A phenylalanine on one strand of the target, a PqqD family protein from Sphingomonadales, lay at the heart of the site, where side chains from several parts of a 76-residue minibinder converged on its ring.

Target sequence: MKQIANDRKITKSGNHVETLVDDEIVLMHIDSGKFFSLSETSRRMWELLGEHDTLPSLVDAMAAEYEVKRGQCEAELTSVLLDLQERTLVTVS

Starting binder sequence: NNEIFKELTPEEAIKQPPRTKIYASMALEVLEIRINAGTITREEIKEIVEFIEKLGVEKLSKKEQKKFRKFKALLN

Structure prediction before any mutation:
Amino acid sequence: MKQIANDRKITKSGNHVETLVDDEIVLMHIDSGKFFSLSETSRRMWELLGEHDTLPSLVDAMAAEYEVKRGQCEAELTSVLLDLQERTLVTVS
Amino acid sequence: NNEIFKELTPEEAIKQPPRTKIYASMALEVLEIRINAGTITREEIKEIVEFIEKLGVEKLSKKEQKKFRKFKALLN
């Protein structure tokens, strides 16, 4: 199972354009032309990436905002962030 | 949850009429970025132009339509 080390920086790659539509963020990847739609929870995570650049900080913010166990939140966020990294929408350095 | 974000293919995007203007505007913006950066081939320009045409050029603002015609003219 892939993981993200706690001290790595997670940032938006800038390989996209985005706009807010009906409380969702729509992304279009510049290089591939693929569209992505971020729902309420995913949209909030995306917004929090502008304020939080490590996994622990992001998990703390998300778990505090939603009624989820921290361990479950961490596992779900790790999966999403690795997926976004694979699609070059975030970088992990 | 398992649907943290949803990927749309061009075919799926066309089937969402309430959002086709937004998708067309975003595709036009991406086209402009890549043309200005010199990171796009003629065939890729054609693909994006055709995608915008399938979404409906008439849904773009008049300013956007003028820009679209300028970029499409690169294929002539």
């Amino acid at each position: 199972m892939k993981q993200i080390a706690n001290d790595r920086k997670i940032t938006k790659s800038g390989n996209h354009v985005e706009t807010l539509v009906d409380d969702e963020i729509v992304l279009m990847h510049i290089d591939s032309g693929k569209f992505f739609s971020l729902s309420e929870t995913s949209r909030r995570m995306w917004e929090l990436l502008g304020e939080h650049d490590t996994l622990p900080s992001l998990v703390d913010a998300m778990a505090a905002e939603y009624e989820v166990k921290r361990g479950q939140c961490e596992a779900e966020l790790t999966s999403v962030l690795l997926d976004l990294q694979e699609r070059t929408l975030v970088t992990v350095s | 949850n398992n649907e943290i974000f949803k990927e749309l293919t061009p075919e799926e995007a066309i089937k969402q009429p309430p959002r086709t203007k937004i998708y067309a505007s975003m595709a036009l913006e991406v086209l402009e970025i890549r043309i200005n950066a010199g990171t796009i081939t003629r065939e890729e320009i054609k693909e994006i132009v055709e995608f915008i045409e399938k979404l409906g050029v008439e849904k773009l603002s008049k300013k956007e339509q003028k820009k679209f015609r300028k970029f499409k003219a690169l294929l002539n």

That phenylalanine was target F35, and binder L8, Y23, M26 and F51 all rested against it. The binder's first strand paired with target F35 and S37 through backbone hydrogen bonds, while its second helix lay across the target's sheet, from V21 to the loop residue I30. All structures and effects described here came from computational prediction, and none was confirmed by experiment. Each round introduced one or two substitutions into the incumbent, the best design up to that point, which at the outset was the starting binder.

Round 1 introduced R19Y, which was predicted to bind worse than the incumbent. Binder R19, in the second helix, had leaned on target V21 and formed a salt bridge with target E24. Tyrosine kept the V21 contact and hydrogen-bonded to target D22, but the salt bridge was gone. A neutral hydroxyl was probably a poor replacement for a positive charge beside these acidic residues.

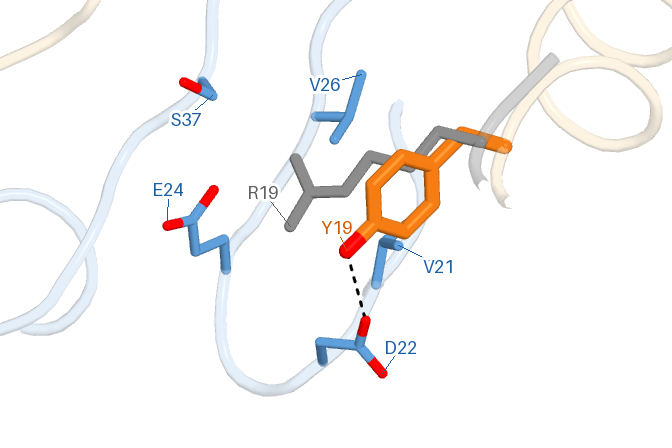
Binder substitution R19Y near target V21, D22 and E24, with the old side chain in gray, the new one in orange and target residues in blue. Here and below, any dashes link polar atoms that lie close in one sampled model; some don't hold up in repeat predictions, and the text doesn't count them.

In round 2, the E7F change hurt predicted binding. From the binder's first strand, E7 had lain against target K34 and F36 and formed salt bridges with target K34 and R87. Phenylalanine still touched K34 and F36 but could offer the basic residues no countercharge, which likely explained the decline.

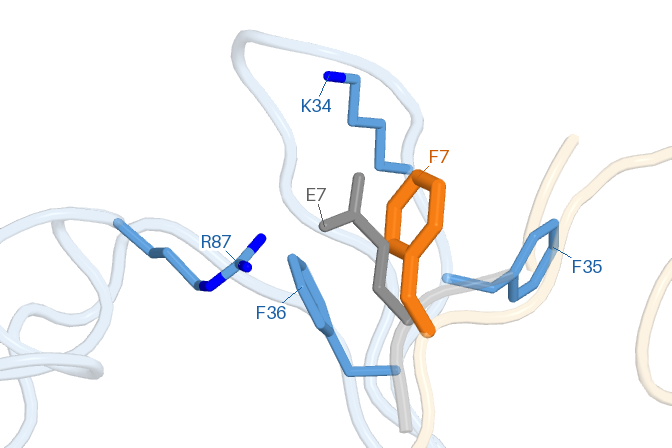
Binder substitution E7F beside target K34, F36 and R87.

As a result of F5I/M26K in round 3, much of the predicted affinity was lost. No reliable bound arrangement emerged, so the new contacts could not be read. Binder F5 had sat among target F36, L38, D83, L84 and R87, and binder M26 had spread over the sheet, including target V17, V26, M28 and F35. Removing the ring from one largely nonpolar site or putting a charge into the other could each have been damaging.

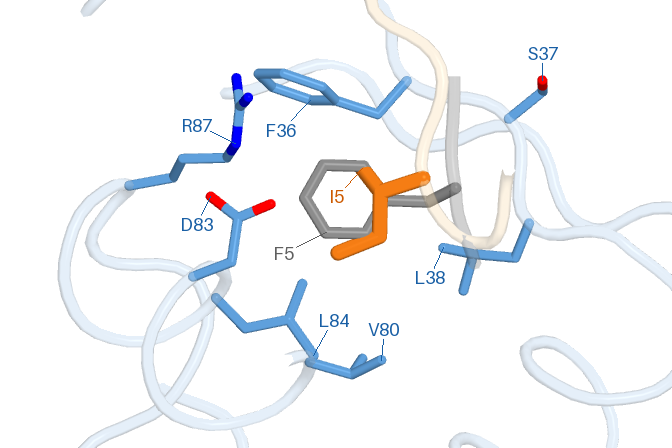
Binder substitution F5I with target F36, L38, D83, L84 and R87.

The I4E/R19I variant of round 4 was modelled to engage the target less strongly than the incumbent did. Binder I4, in the loop before the first strand, had only grazed the target. Glutamate there paired its backbone with target S39 and hydrogen-bonded to target T41 and S42, but brought its charge close to target E40. Binder I19 kept the contact with target V21 without the salt bridge to E24, and binder E7 lost its bridge to target K34. Charge repulsion, the missing salt bridges or both may have outweighed the new hydrogen bonds.

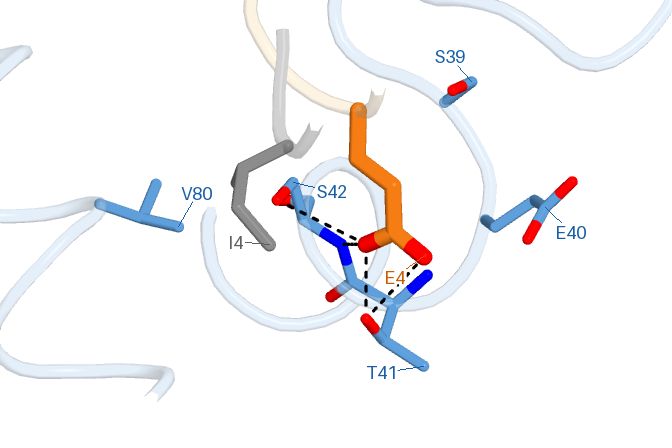
Binder substitution I4E next to target S39, E40, T41 and S42.

Round 5 tested Y23F/R34H, which was expected to bind worse than the incumbent. Both positions lay in the binder's second helix. Binder F23 met target F35 as the tyrosine had, and binder H34 stayed against target I30, adding a hydrogen bond to its backbone. Elsewhere, binder L8 lost its packing against target F35, and binder R19 against target V21. This loosening may have mattered, but it could not be assigned to either substitution.

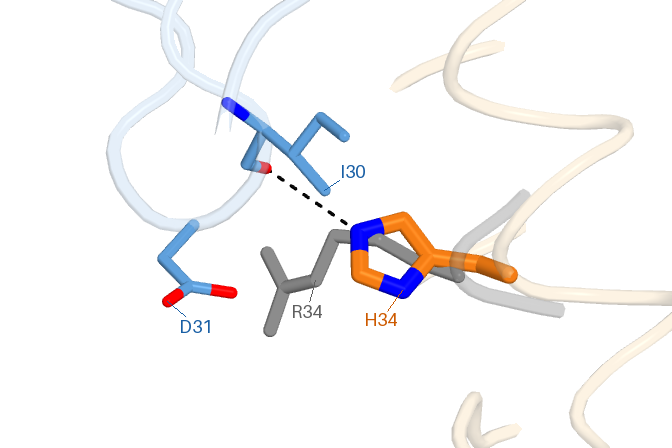
Binder substitution R34H beside target I30 and D31.

In round 6, the E29F change was detrimental to computed binding. Binder E29, in the second helix, had rested on target V17, and phenylalanine did the same without finding another partner. A nonpolar ring might have seemed suited to a valine, and the contacts did not explain the result.

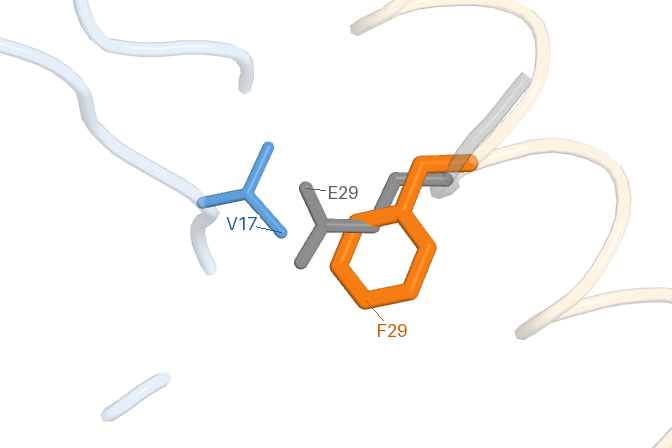
Binder substitution E29F next to target V17.

With E7I in round 7, predicted affinity toward the target was lost in part. Isoleucine touched target F36 and R87, but it no longer reached target K34 and formed neither of the glutamate's salt bridges. An aromatic and an aliphatic replacement had now both fallen short, suggesting that the negative charge at binder position 7 was what mattered.

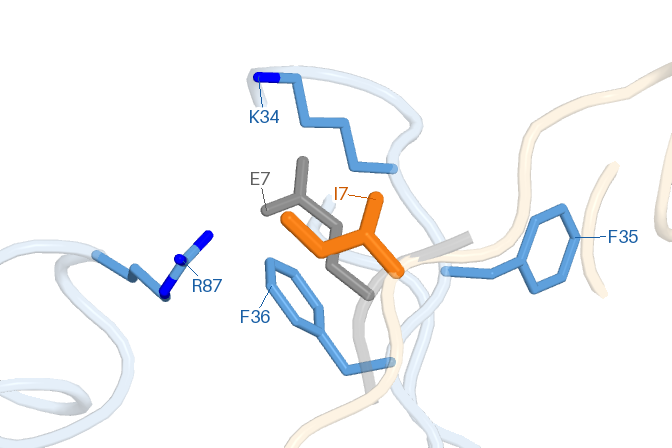
Binder substitution E7I among target K34, F36 and R87.

In round 8, the E29R/V30I variant engaged the target far less strongly than the incumbent in the prediction, and its placement was too uncertain to interpret. Binder V30 had fitted among target V17, M28 and I30, with binder E29 alongside on V17. The extra carbon of isoleucine might have crowded this spot, or the charge reversal might have been unfavorable, but the two effects were not separated.

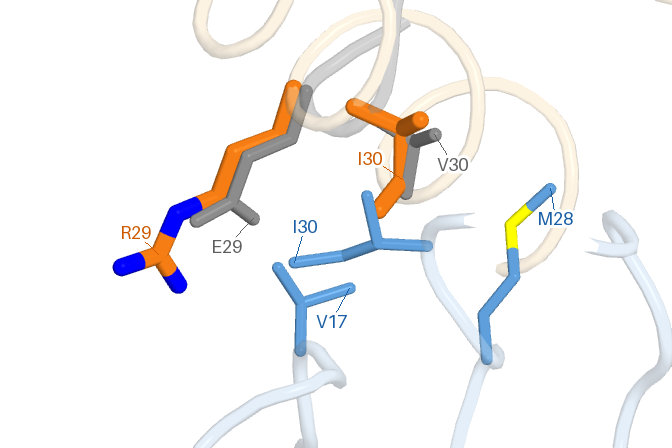
Binder substitutions E29R/V30I with target V17, M28 and I30.

Round 9 brought Y23M/A27I, predicted to bind about as well as the incumbent. Methionine at binder position 23 kept target F35 and added target V26, while isoleucine at position 27 kept target M28 and added F35. Binder I4 and L8 also gained contacts. However, binder F51 withdrew from target F35, binder M26 from target L27, and binder E7 from its salt bridge with target K34. Gains and losses appeared to cancel, and the pair was not retained.

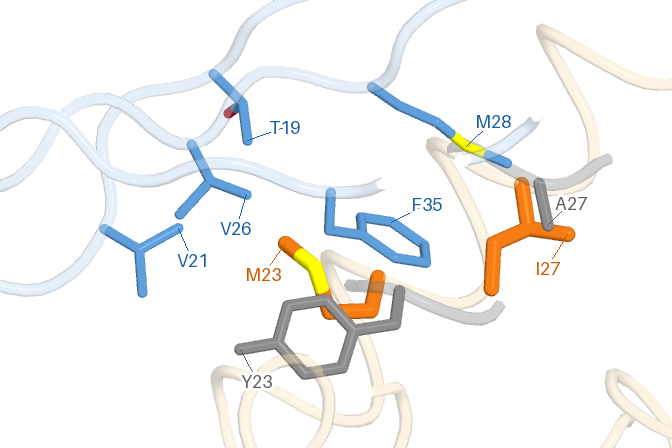
Binder substitutions Y23M/A27I over target V26, M28 and F35.

In round 10, the E29Q change was roughly neutral for predicted binding and was not kept. Glutamine only brushed target V17, on which the glutamate had rested. Neither that packing nor the negative charge seemed essential at binder position 29, where a polar side chain of similar size fared better than phenylalanine had.

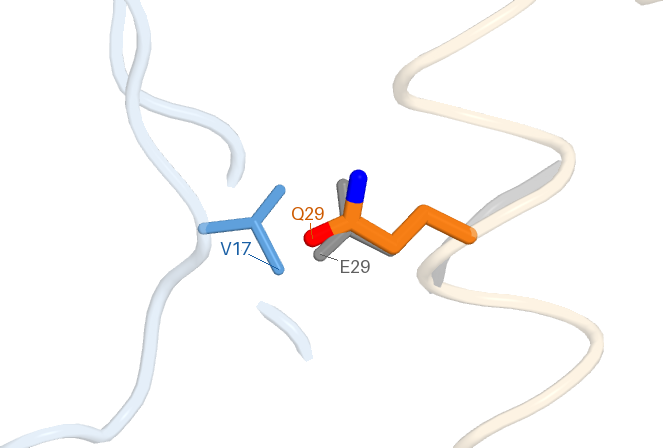
Binder substitution E29Q next to target V17.

As a result of I4N in round 11, a large amount of predicted affinity was gained, and this variant became the incumbent. Where isoleucine had skimmed target L38, S39 and S42, asparagine settled against S39, made a backbone hydrogen bond with it and hydrogen-bonded to target T41. A short polar side chain plausibly suited this hydroxyl-rich start of a target helix and helped to extend the strand pairing. Glutamate had made similar bonds in round 4, but it had placed a negative charge near target E40 and had been accompanied by R19I.

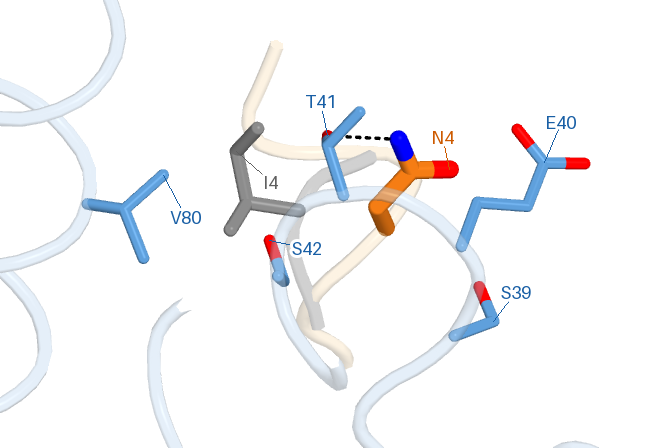
Binder substitution I4N beside target S39, E40, T41 and S42.

The E3Q/E29F variant of round 12 was computed to engage the target less strongly than the new incumbent did. Binder position 3, in the N-terminal loop, made only glancing contact with target S39 before and after, and binder F29 again lay on target V17. The contacts offered no explanation, although E29F had been unfavorable alone and was the likelier cause.

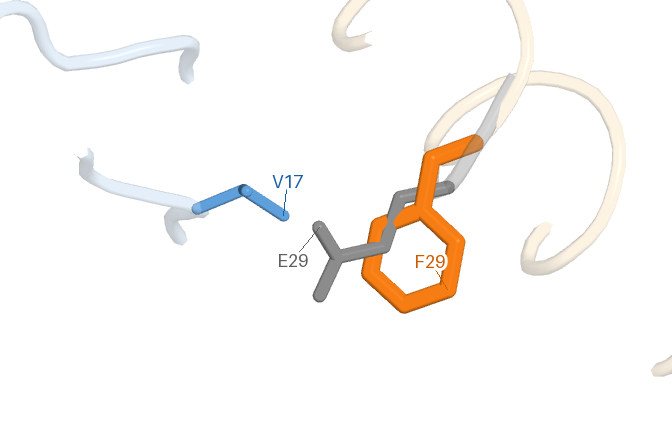
Binder substitution E29F alongside target V17.

Round 13 introduced I48K, which was expected to bind much the same as the incumbent and was not adopted. Binder I48, in the third helix, had no persistent contact with the target, and lysine just reached target G33. The position probably lay too far toward the margin of the interface to contribute.

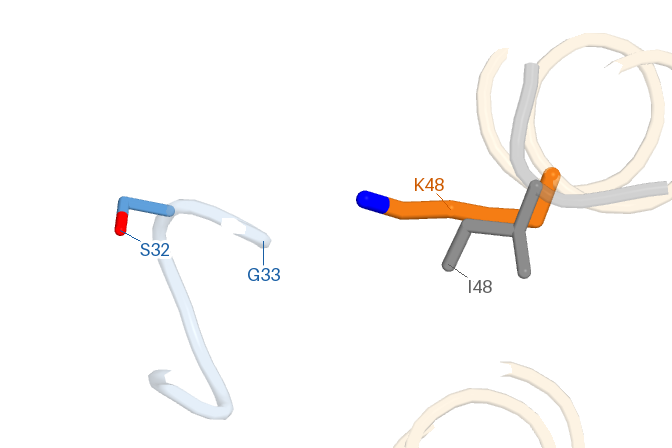
Binder substitution I48K near target S32 and G33.

In round 14, the F5Y/A27R change hurt predicted binding severely, leaving no dependable model of the complex. In the incumbent, binder F5 occupied the pocket lined by target F36, L38, L84 and L89 and bordered by D83 and R87, while binder A27 faced target M28. Either a hydroxyl in that pocket or a long, charged arginine against the methionine could have been disruptive, and neither was tested alone.

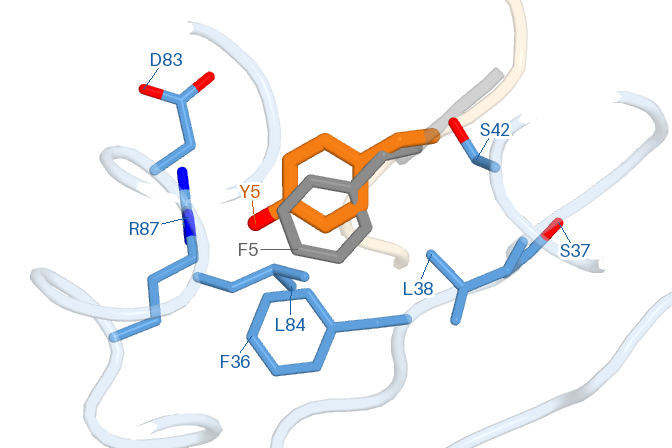
Binder substitution F5Y with target F36, L38, D83, L84 and R87.

Following F5L/F51T in round 15, predicted affinity fell sharply. Binder L5 still met target F36, L38, D83 and L84 but no longer reached R87 or L89. In the binder's third helix, threonine lost the contact that F51 had made with target F35. Both substitutions traded an aromatic ring for a smaller side chain, so poorer nonpolar packing was a reasonable explanation, though the share of each remained unknown.

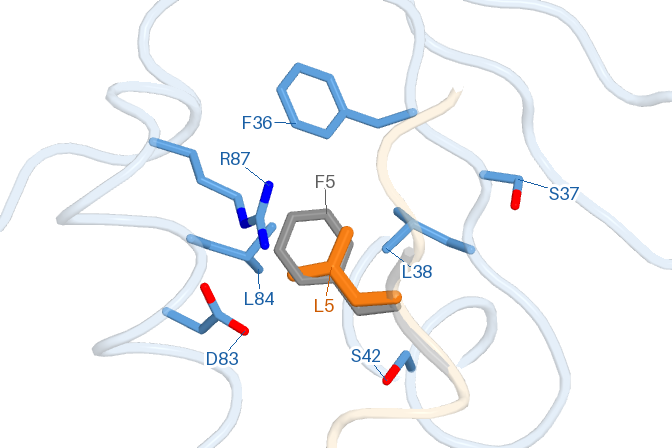
Binder substitution F5L among target F36, L38, D83, L84 and R87.

The A13M/K54E variant of round 16 was modelled to engage the target more strongly than the incumbent did, and it replaced that design. Binder A13, in the first helix, had made no lasting contact, whereas the longer methionine reached target F35. Binder L8 also gained packing against target F36 and S37. Binder position 54, in the third helix, had no stable contact as either lysine or glutamate. Fuller enclosure of F35 was a plausible source of the gain, but an indirect effect of the charge reversal could not be excluded.

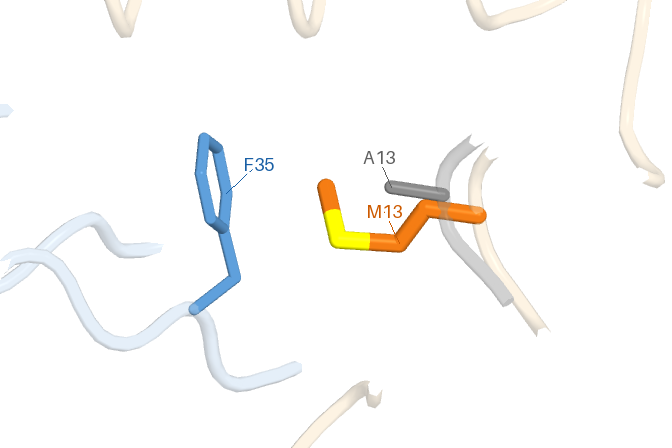
Binder substitution A13M next to target F35.

Round 17 tested K6E, which was predicted to bind about the same as the incumbent and was not carried forward. Binder position 6 kept its backbone hydrogen bond with target S37, although neighboring binder E7 lost its packing against target K34. Position 6 seemed to act through its main chain, which would explain why reversing its charge made little difference.

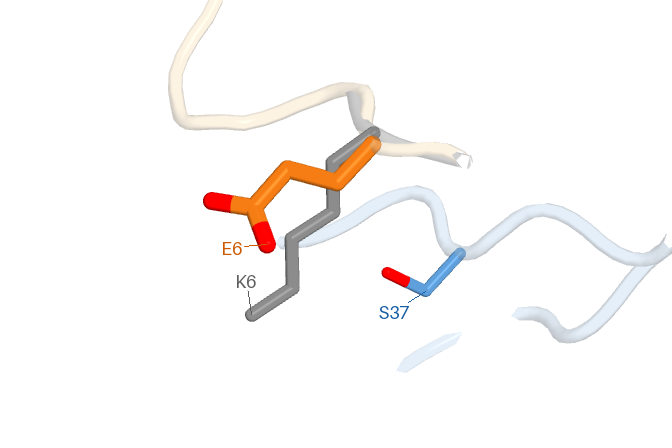
Binder substitution K6E beside target S37.

The best design overall was that of round 16, carrying I4N/A13M/K54E. It was predicted to bind far better than the starting binder, and its interface was modelled with confidence.

Final binder sequence: NNENFKELTPEEMIKQPPRTKIYASMALEVLEIRINAGTITREEIKEIVEFIEELGVEKLSKKEQKKFRKFKALLN

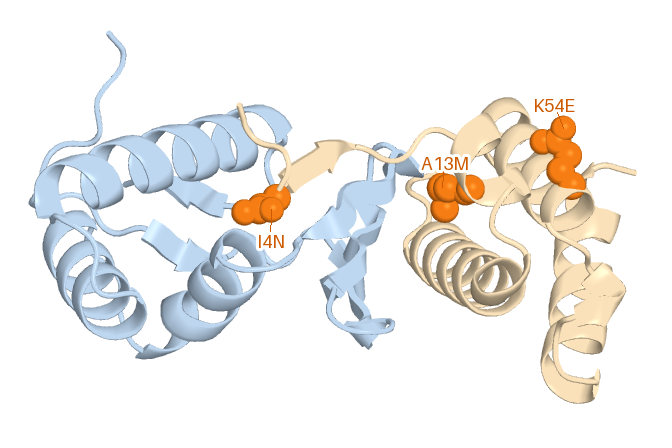
The whole final complex, with the target in pale blue, the binder in pale orange and the side chains that differ from the start as orange spheres.

Taken together, the predictions favored a binder that paired its backbone with target F35, S37 and S39, with a short, neutral hydrogen-bonding residue, asparagine, at binder position 4 beside target T41 and S42. They favored keeping phenylalanine at binder position 5, in the pocket formed by target F36, L38, L84 and L89, although every replacement there came with a second substitution. Target F35 appeared best served by nonpolar and aromatic side chains, supplied by binder L8, M13, Y23, M26 and F51, while the small binder A27 and V30 covered the region around target M28.

At the edges, the predictions favored complementary charges: an acid at binder position 7 facing target R87, and a base at binder position 19 facing target D22 and E24. Binder positions 6 and 48 tolerated the changes tried, and position 29 accepted glutamine but not phenylalanine. The clearest thing to avoid was exchanging either salt-bridging residue for an uncharged, hydrophobic one. On the weaker evidence of paired substitutions, the predictions also disfavored positive charges at binder positions 26, 27 and 29, a larger residue at 30, smaller ones at 5 and 51, and an acid close to target E40.